Side-chain replacements in a nanobody against a toxin

The target is a protein identified as Toxin, with this sequence: MIKFEFDENKSRSNLEKHGIDFHTAQGLWNDSDLIEIPANTSDEPRYLVVGLLNGKHWSGVITYRGTNIRIISVRRSRKAEVSLYESA

The starting nanobody, numbered sequentially along its chain, is: QVQLVESGGGLVQAGGSLRLSCAASGRTSSINATAWFRQAPGKEREFVAAVFRSGAAVYADSVKGRFTISRDNAKNTVFLQMNSLKPEDTAVYYCAALLGTGRTLPEGRMDYWGQGTQVTVSS

Computed backbone of the complex, before any changes:
Amino acid sequence: MIKFEFDENKSRSNLEKHGIDFHTAQGLWNDSDLIEIPANTSDEPRYLVVGLLNGKHWSGVITYRGTNIRIISVRRSRKAEVSLYESA
Amino acid sequence: QVQLVESGGGLVQAGGSLRLSCAASGRTSSINATAWFRQAPGKEREFVAAVFRSGAAVYADSVKGRFTISRDNAKNTVFLQMNSLKPEDTAVYYCAALLGTGRTLPEGRMDYWGQGTQVTVSS
Repeated sequence: MIKFEFDENKSRSNLEKHGIDFHTAQGLWNDSDLIEIPANTSDEPRYLVVGLLNGKHWSGVITYRGTNIRIISVRRSRKAEVSLYESA
Repeated sequence: QVQLVESGGGLVQAGGSLRLSCAASGRTSSINATAWFRQAPGKEREFVAAVFRSGAAVYADSVKGRFTISRDNAKNTVFLQMNSLKPEDTAVYYCAALLGTGRTLPEGRMDYWGQGTQVTVSS
């Protein structure tokens, strides 16, 4: 069972800016073809996920808090990210 | 059941090039992705690049345009061509393999690791 955490205010602003909140974005983890790539950072490790949800490709930035997934941001996938998702 | 051996590291001046090799043996048909990671002294191991069985490749932002990952299926070998090298590229470079159908590339998800090869870029 996957557990998620996130800042509710950031989830609401993400909905306004990108058209998806972090509650809905959790559906990305139902995609058995989800790609997860390390994003090298100087602080807490972050990861880029690329997946399909409701017929659209979304890219999310996450980190881990123990076994919980903390969602930081979600946006529509860029062309190169879609290409990677489809060709991998 | 999979063994990975890196080679091709060495000392090079900034602006130079090196080509790293990761030779795989054992049950190599099970490998779905081969990735390169690197670890500089006192730093966490970081992702560099990966190539999937399909040929699709992904790169860390810090190496895009300078590094190229490729594979030779006939020799079960993955290469990392490293051009325009900078002192900050100095690290031990490790190859790692992800088996099955996995598409998750974080360090903790890799199934097998090589021993590493040192790359030193002098200024």

All structures and outcomes here are predictions from modelling, and none has been checked by experiment.

The first variant replaces S with T at position 54 in the nanobody's CDR2, where serine hydrogen-bonds to the backbone of target S87. It ranks higher and becomes the parent sequence, the best so far and the base for further replacements. Threonine keeps the bond and adds packing against target A88, probably through its extra methyl group. Nanobody R103 also gains packing and a hydrogen bond at A88, while losing its salt bridge to target D33.

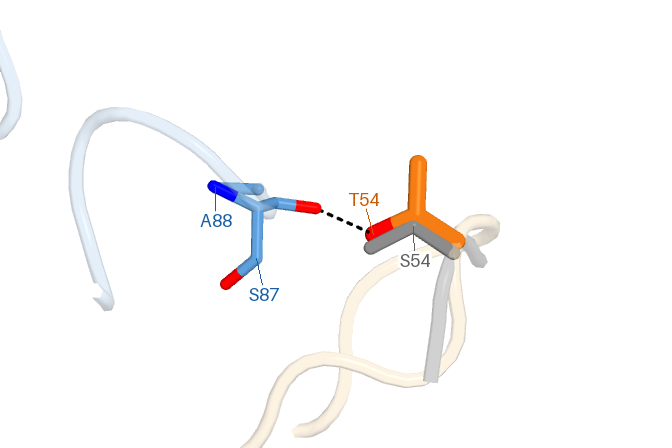
S to T at position 54 near target S87 and A88, with the old side chain gray, the new one orange and target residues blue. In every panel, a dashed line is a polar contact in that particular model; the text counts only contacts that most of the models share.

Next come T to V at position 54 and T to V at position 104 in CDR3, where threonine rests against target E36. The pair ranks far lower, with no reliable placement on the target. Valine resembles threonine in shape but lacks its hydroxyl, so losing the bond to S87 may matter, though either replacement could be responsible.

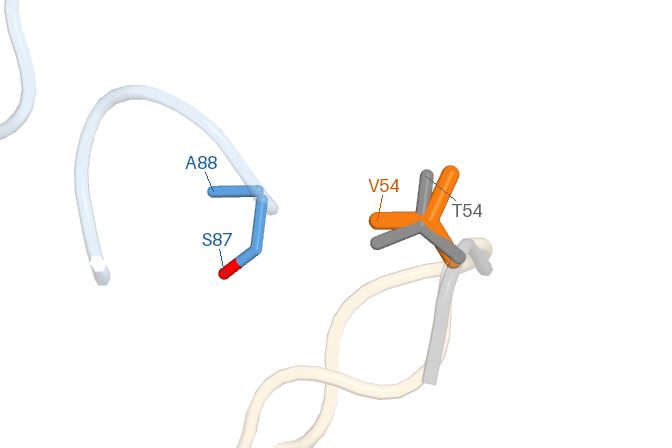
T to V at position 54, with target S87 and A88.

In CDR3, L105 forms a backbone-to-backbone hydrogen bond with target E36, on a strand. With L to M at position 105, predicted binding is much weaker. Methionine keeps that bond and adds contact with target I37, while nanobody R103 trades its hydrogen bond to A88 for the D33 salt bridge. These shifts do not clearly explain so large a drop.

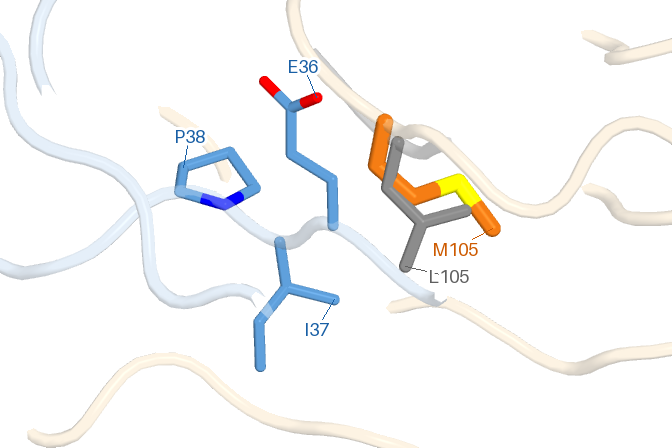
L to M at position 105, with target E36, I37 and P38.

R to Y at position 103 changes a heavily engaged CDR3 residue. Arginine hydrogen-bonds to the backbones of target D33, Y85 and A88, lies against D33, I35 and A88, and pairs its own backbone with E36. The replacement is expected to hurt greatly, and no dependable pose emerges. Tyrosine probably cannot reproduce the spread of hydrogen bonds that arginine's guanidinium group donates.

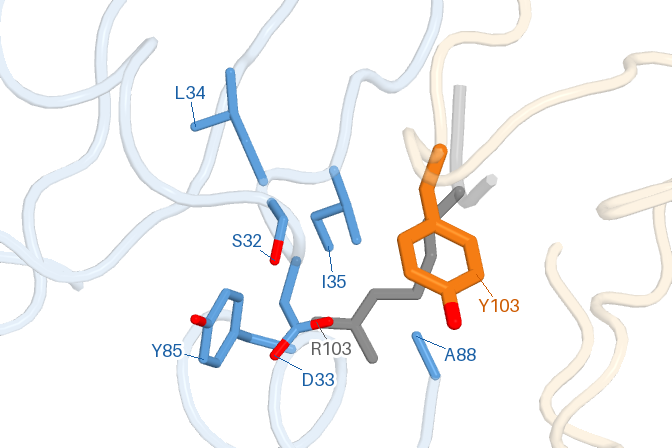
R to Y at position 103, with target residues including D33, I35, Y85 and A88.

Nanobody P106, also in CDR3, sits against target E36 and Y47. With P to I at position 106, the modelled interface improves, and this becomes the parent sequence. Isoleucine keeps those contacts and reaches target Y64, while nanobody L105 now meets I37. A side chain projecting farther than proline's ring seems to cover these tyrosines better.

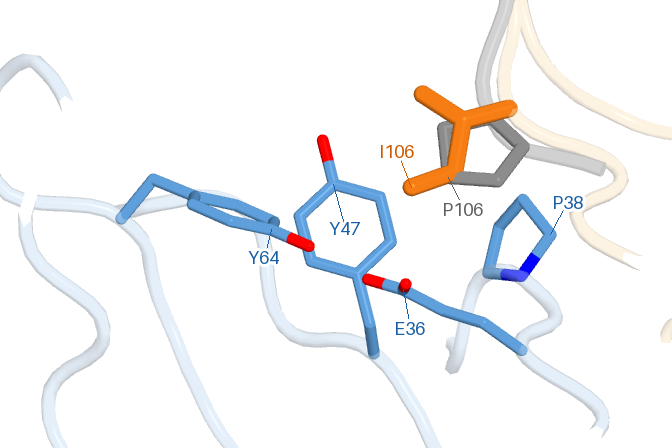
P to I at position 106, with target E36, P38, Y47 and Y64.

T to S at position 54 restores the starting residue where threonine touches target S87 and A88. This variant ranks lower. The bond to S87 survives, but nanobody positions 54, 56 and 103 all lose contact with A88, and R103 regains the D33 salt bridge. Threonine's methyl group appears to help gather these residues around A88.

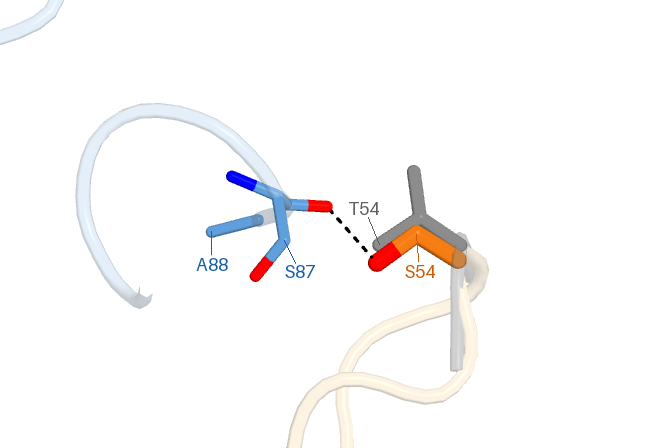
T to S at position 54, with target S87 and A88.

Nanobody F52 in CDR2 also lies against target A88. After F to N at position 52, predicted binding is far weaker and the binding arrangement becomes uncertain. A small polar amide is probably a poor substitute for the ring's broad nonpolar face.

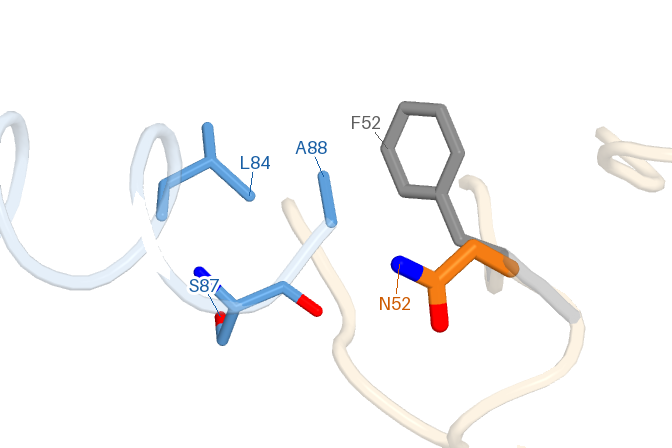
F to N at position 52, with the variant laid onto the earlier pose near target L84, S87 and A88.

Another variant puts R to Q at position 103, where arginine links target D33 to Y85 and A88. The modelled interface deteriorates sharply. Glutamine retains the hydrogen bonds to D33 and E36 and the packing on I35, but loses Y85 and A88. Shorter and uncharged, it seems unable to span both parts of the site.

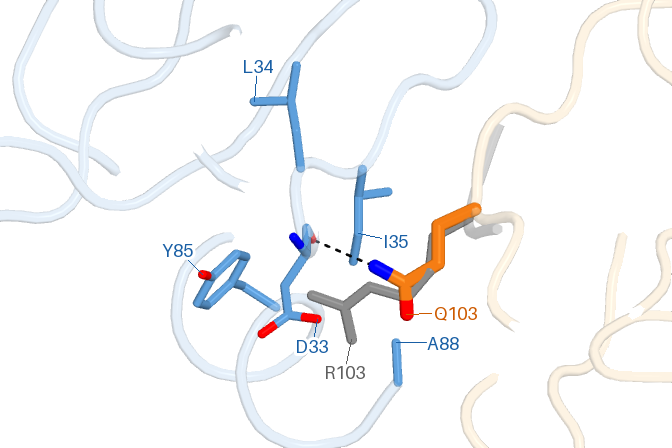
R to Q at position 103, with target D33, L34, I35, Y85 and A88.

R to L at position 103 is then combined with T to I at position 104, altering both arginine's hydrogen-bond network and the contact with target E36. Together they rank far lower and yield no trustworthy pose. Neither new side chain can hydrogen-bond, which likely suits this polar region poorly, but their effects cannot be separated.

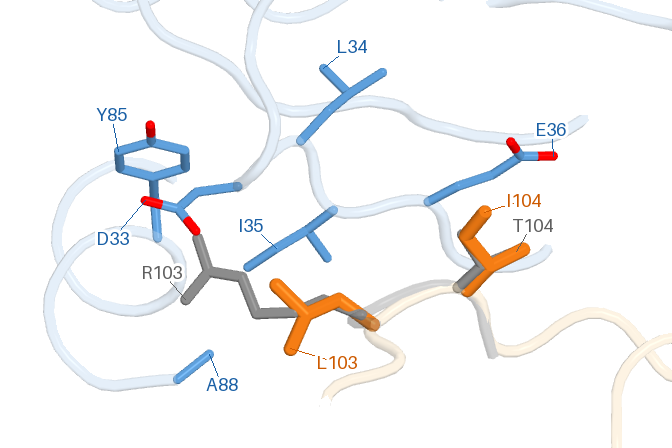
R to L at position 103 and T to I at position 104, with target residues including D33, E36, Y85 and A88.

R to Y at position 103 returns, now alongside nanobody I106, with arginine still bonded to target D33, Y85 and A88. Predicted binding is weaker, although this time a pose is defined. Tyrosine packs against D33, I35 and A88 and keeps the backbone pairing with E36, but the other hydrogen bonds vanish. Filling the space appears insufficient.

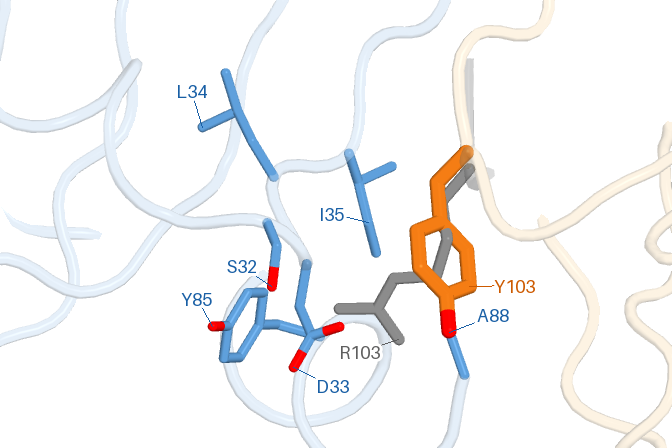
R to Y at position 103 in the I106 background, with target residues including D33, I35, Y85 and A88.

T to A at position 54 removes the hydroxyl and methyl from the side chain facing target S87 and A88. It is expected to hurt. Alanine only grazes those residues, and nanobody R103 again leaves A88 and forms the D33 salt bridge. Taken with serine, this suggests that position 54 benefits from both hydrogen bonding and packing.

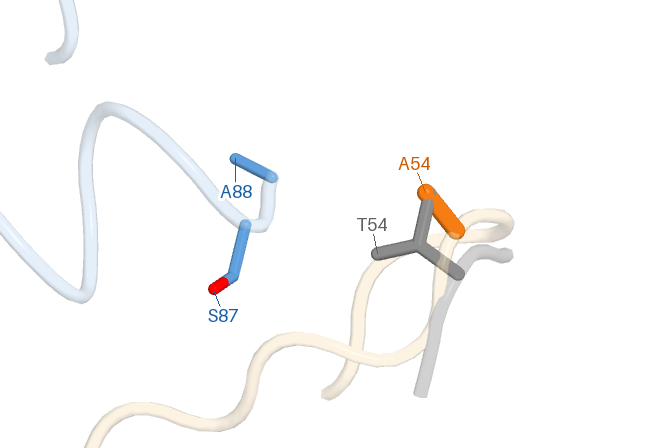
T to A at position 54, with target S87 and A88.

The next variant pairs T to S at position 104 with I to R at position 106. The threonine touches target E36, and the isoleucine touches E36, Y47 and Y64. It ranks higher and takes over as the parent sequence. Serine hydrogen-bonds to E36, while arginine retains isoleucine's partners, plausibly because its long chain and flat tip suit aromatic rings. Framework residues E46 and F47 of the nanobody gain contacts with target N40, while L105 loses I37. Neither replacement can be credited alone.

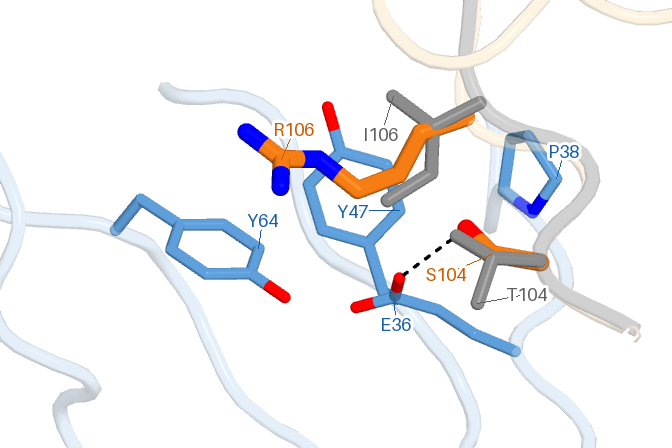
I to R at position 106 and T to S at position 104, with target E36, P38, Y47 and Y64.

In CDR2, F to H at position 52 accompanies A to Y at position 56. Both old residues touch target A88, and the alanine also touches S87. The modelled interface deteriorates badly. Both new rings lie against target L84 instead, nanobody T54 loses its bond to S87, and the E46 and F47 contacts with N40 disappear. Tyrosine's bulk may displace the nanobody, though histidine could contribute.

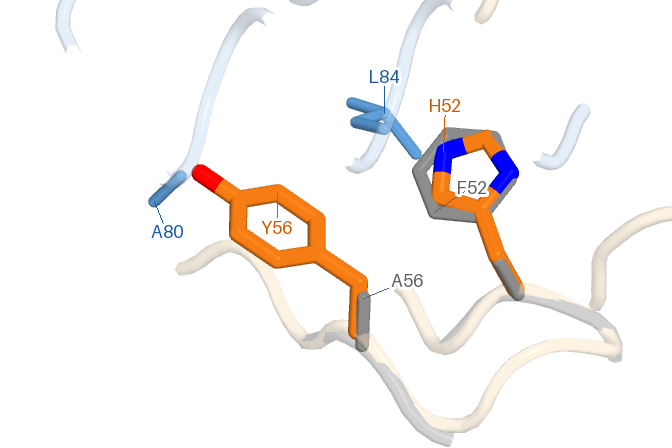
A to Y at position 56 and F to H at position 52, with the old binder laid onto the new pose near target A80 and L84.

The same residues beside target S87 and A88 are changed again, with F to M at position 52 and A to K at position 56. This pair ranks lower. Methionine stays against A88, but lysine contacts target L84 instead, and nanobody R103 loses its packing on A88. A long side chain may fit position 56 poorly, although lysine's effect is not isolated.

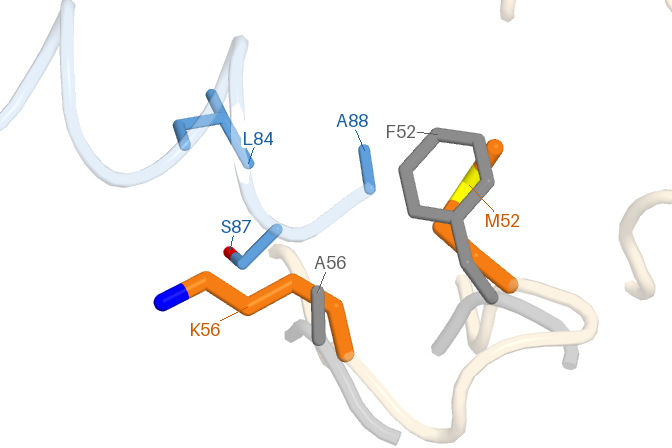
A to K at position 56 and F to M at position 52, with target L84, S87 and A88.

S to K at position 104 places a positive charge where serine hydrogen-bonds to target E36. Predicted binding is weaker. Lysine merely rests against E36, nanobody R106 and R103 form salt bridges with E36 and D33 respectively, and R103 loses A88. The new charge pairs apparently do not make up for the lost hydrogen bonds and packing.

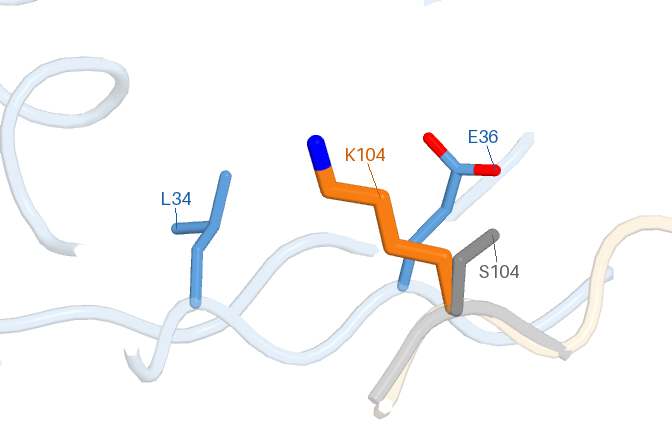
S to K at position 104, with target L34 and E36.

F to L at position 52 puts an aliphatic side chain in place of the ring against target A88. The variant ranks much lower. Leucine still touches A88, but nanobody T54 loses A88, A56 loses S87 and E46 loses N40. Phenylalanine's shape, beyond its hydrophobicity, may hold the neighbouring contacts in place.

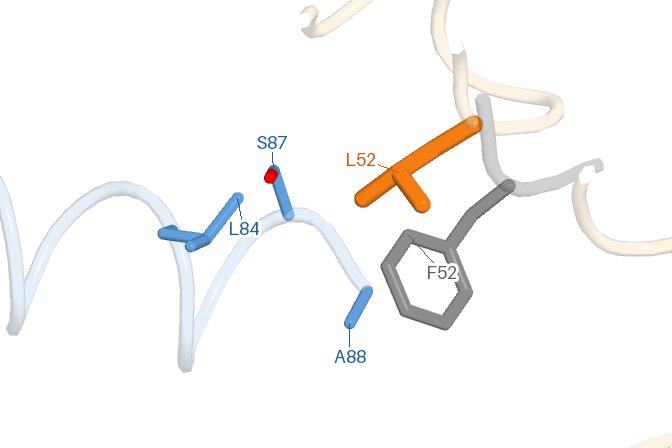
F to L at position 52, with target L84, S87 and A88.

L to K at position 105 changes the residue whose backbone pairs with target E36. It is expected to hurt severely, and the model finds no convincing pose. Charge may be unwelcome near nonpolar target I37 and P38, but neutral methionine also fares badly, so leucine's branched shape may matter too.

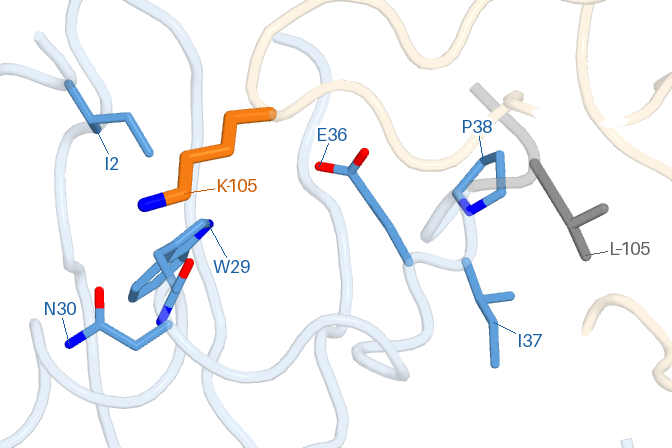
L to K at position 105, with the variant laid onto the earlier pose near target residues including E36, I37 and P38.

The best design overall carries T54, S104 and R106. It ranks far higher than the starting nanobody and has a confidently predicted interface: QVQLVESGGGLVQAGGSLRLSCAASGRTSSINATAWFRQAPGKEREFVAAVFRTGAAVYADSVKGRFTISRDNAKNTVFLQMNSLKPEDTAVYYCAALLGTGRSLREGRMDYWGQGTQVTVSS

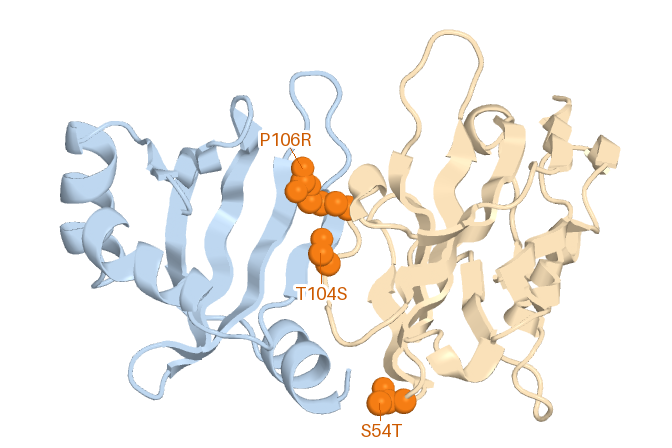
The final complex, with the target pale blue, the nanobody pale orange and side chains that differ from the start as orange spheres.

The predictions favor a binder that holds the target's strand around E36 together with the stretch from L84 to A88. Nanobody R103 links these regions, and its reach and hydrogen bonds to target backbone are unmatched by glutamine or tyrosine. In CDR2, the preferred residues are aromatic phenylalanine at 52, threonine with its hydroxyl and methyl at 54, and, on evidence from paired replacements only, small alanine at 56. In CDR3, leucine is favored at 105, and a small hydroxyl at 104 works with a long side chain at 106 that covers target Y47 and Y64. Nanobody E46, F47 and V58 add contacts with target N40, P38, I37 and L84, but their alternatives are unexplored.

The predictions argue against replacing F52, R103 or L105, shrinking T54, placing lysine at 104 and, less certainly, enlarging A56. They also discourage pursuing salt bridges at the expense of A88: every replacement that restores the bridge between nanobody R103 and target D33 loses arginine's hydrogen bond to A88 and ranks lower.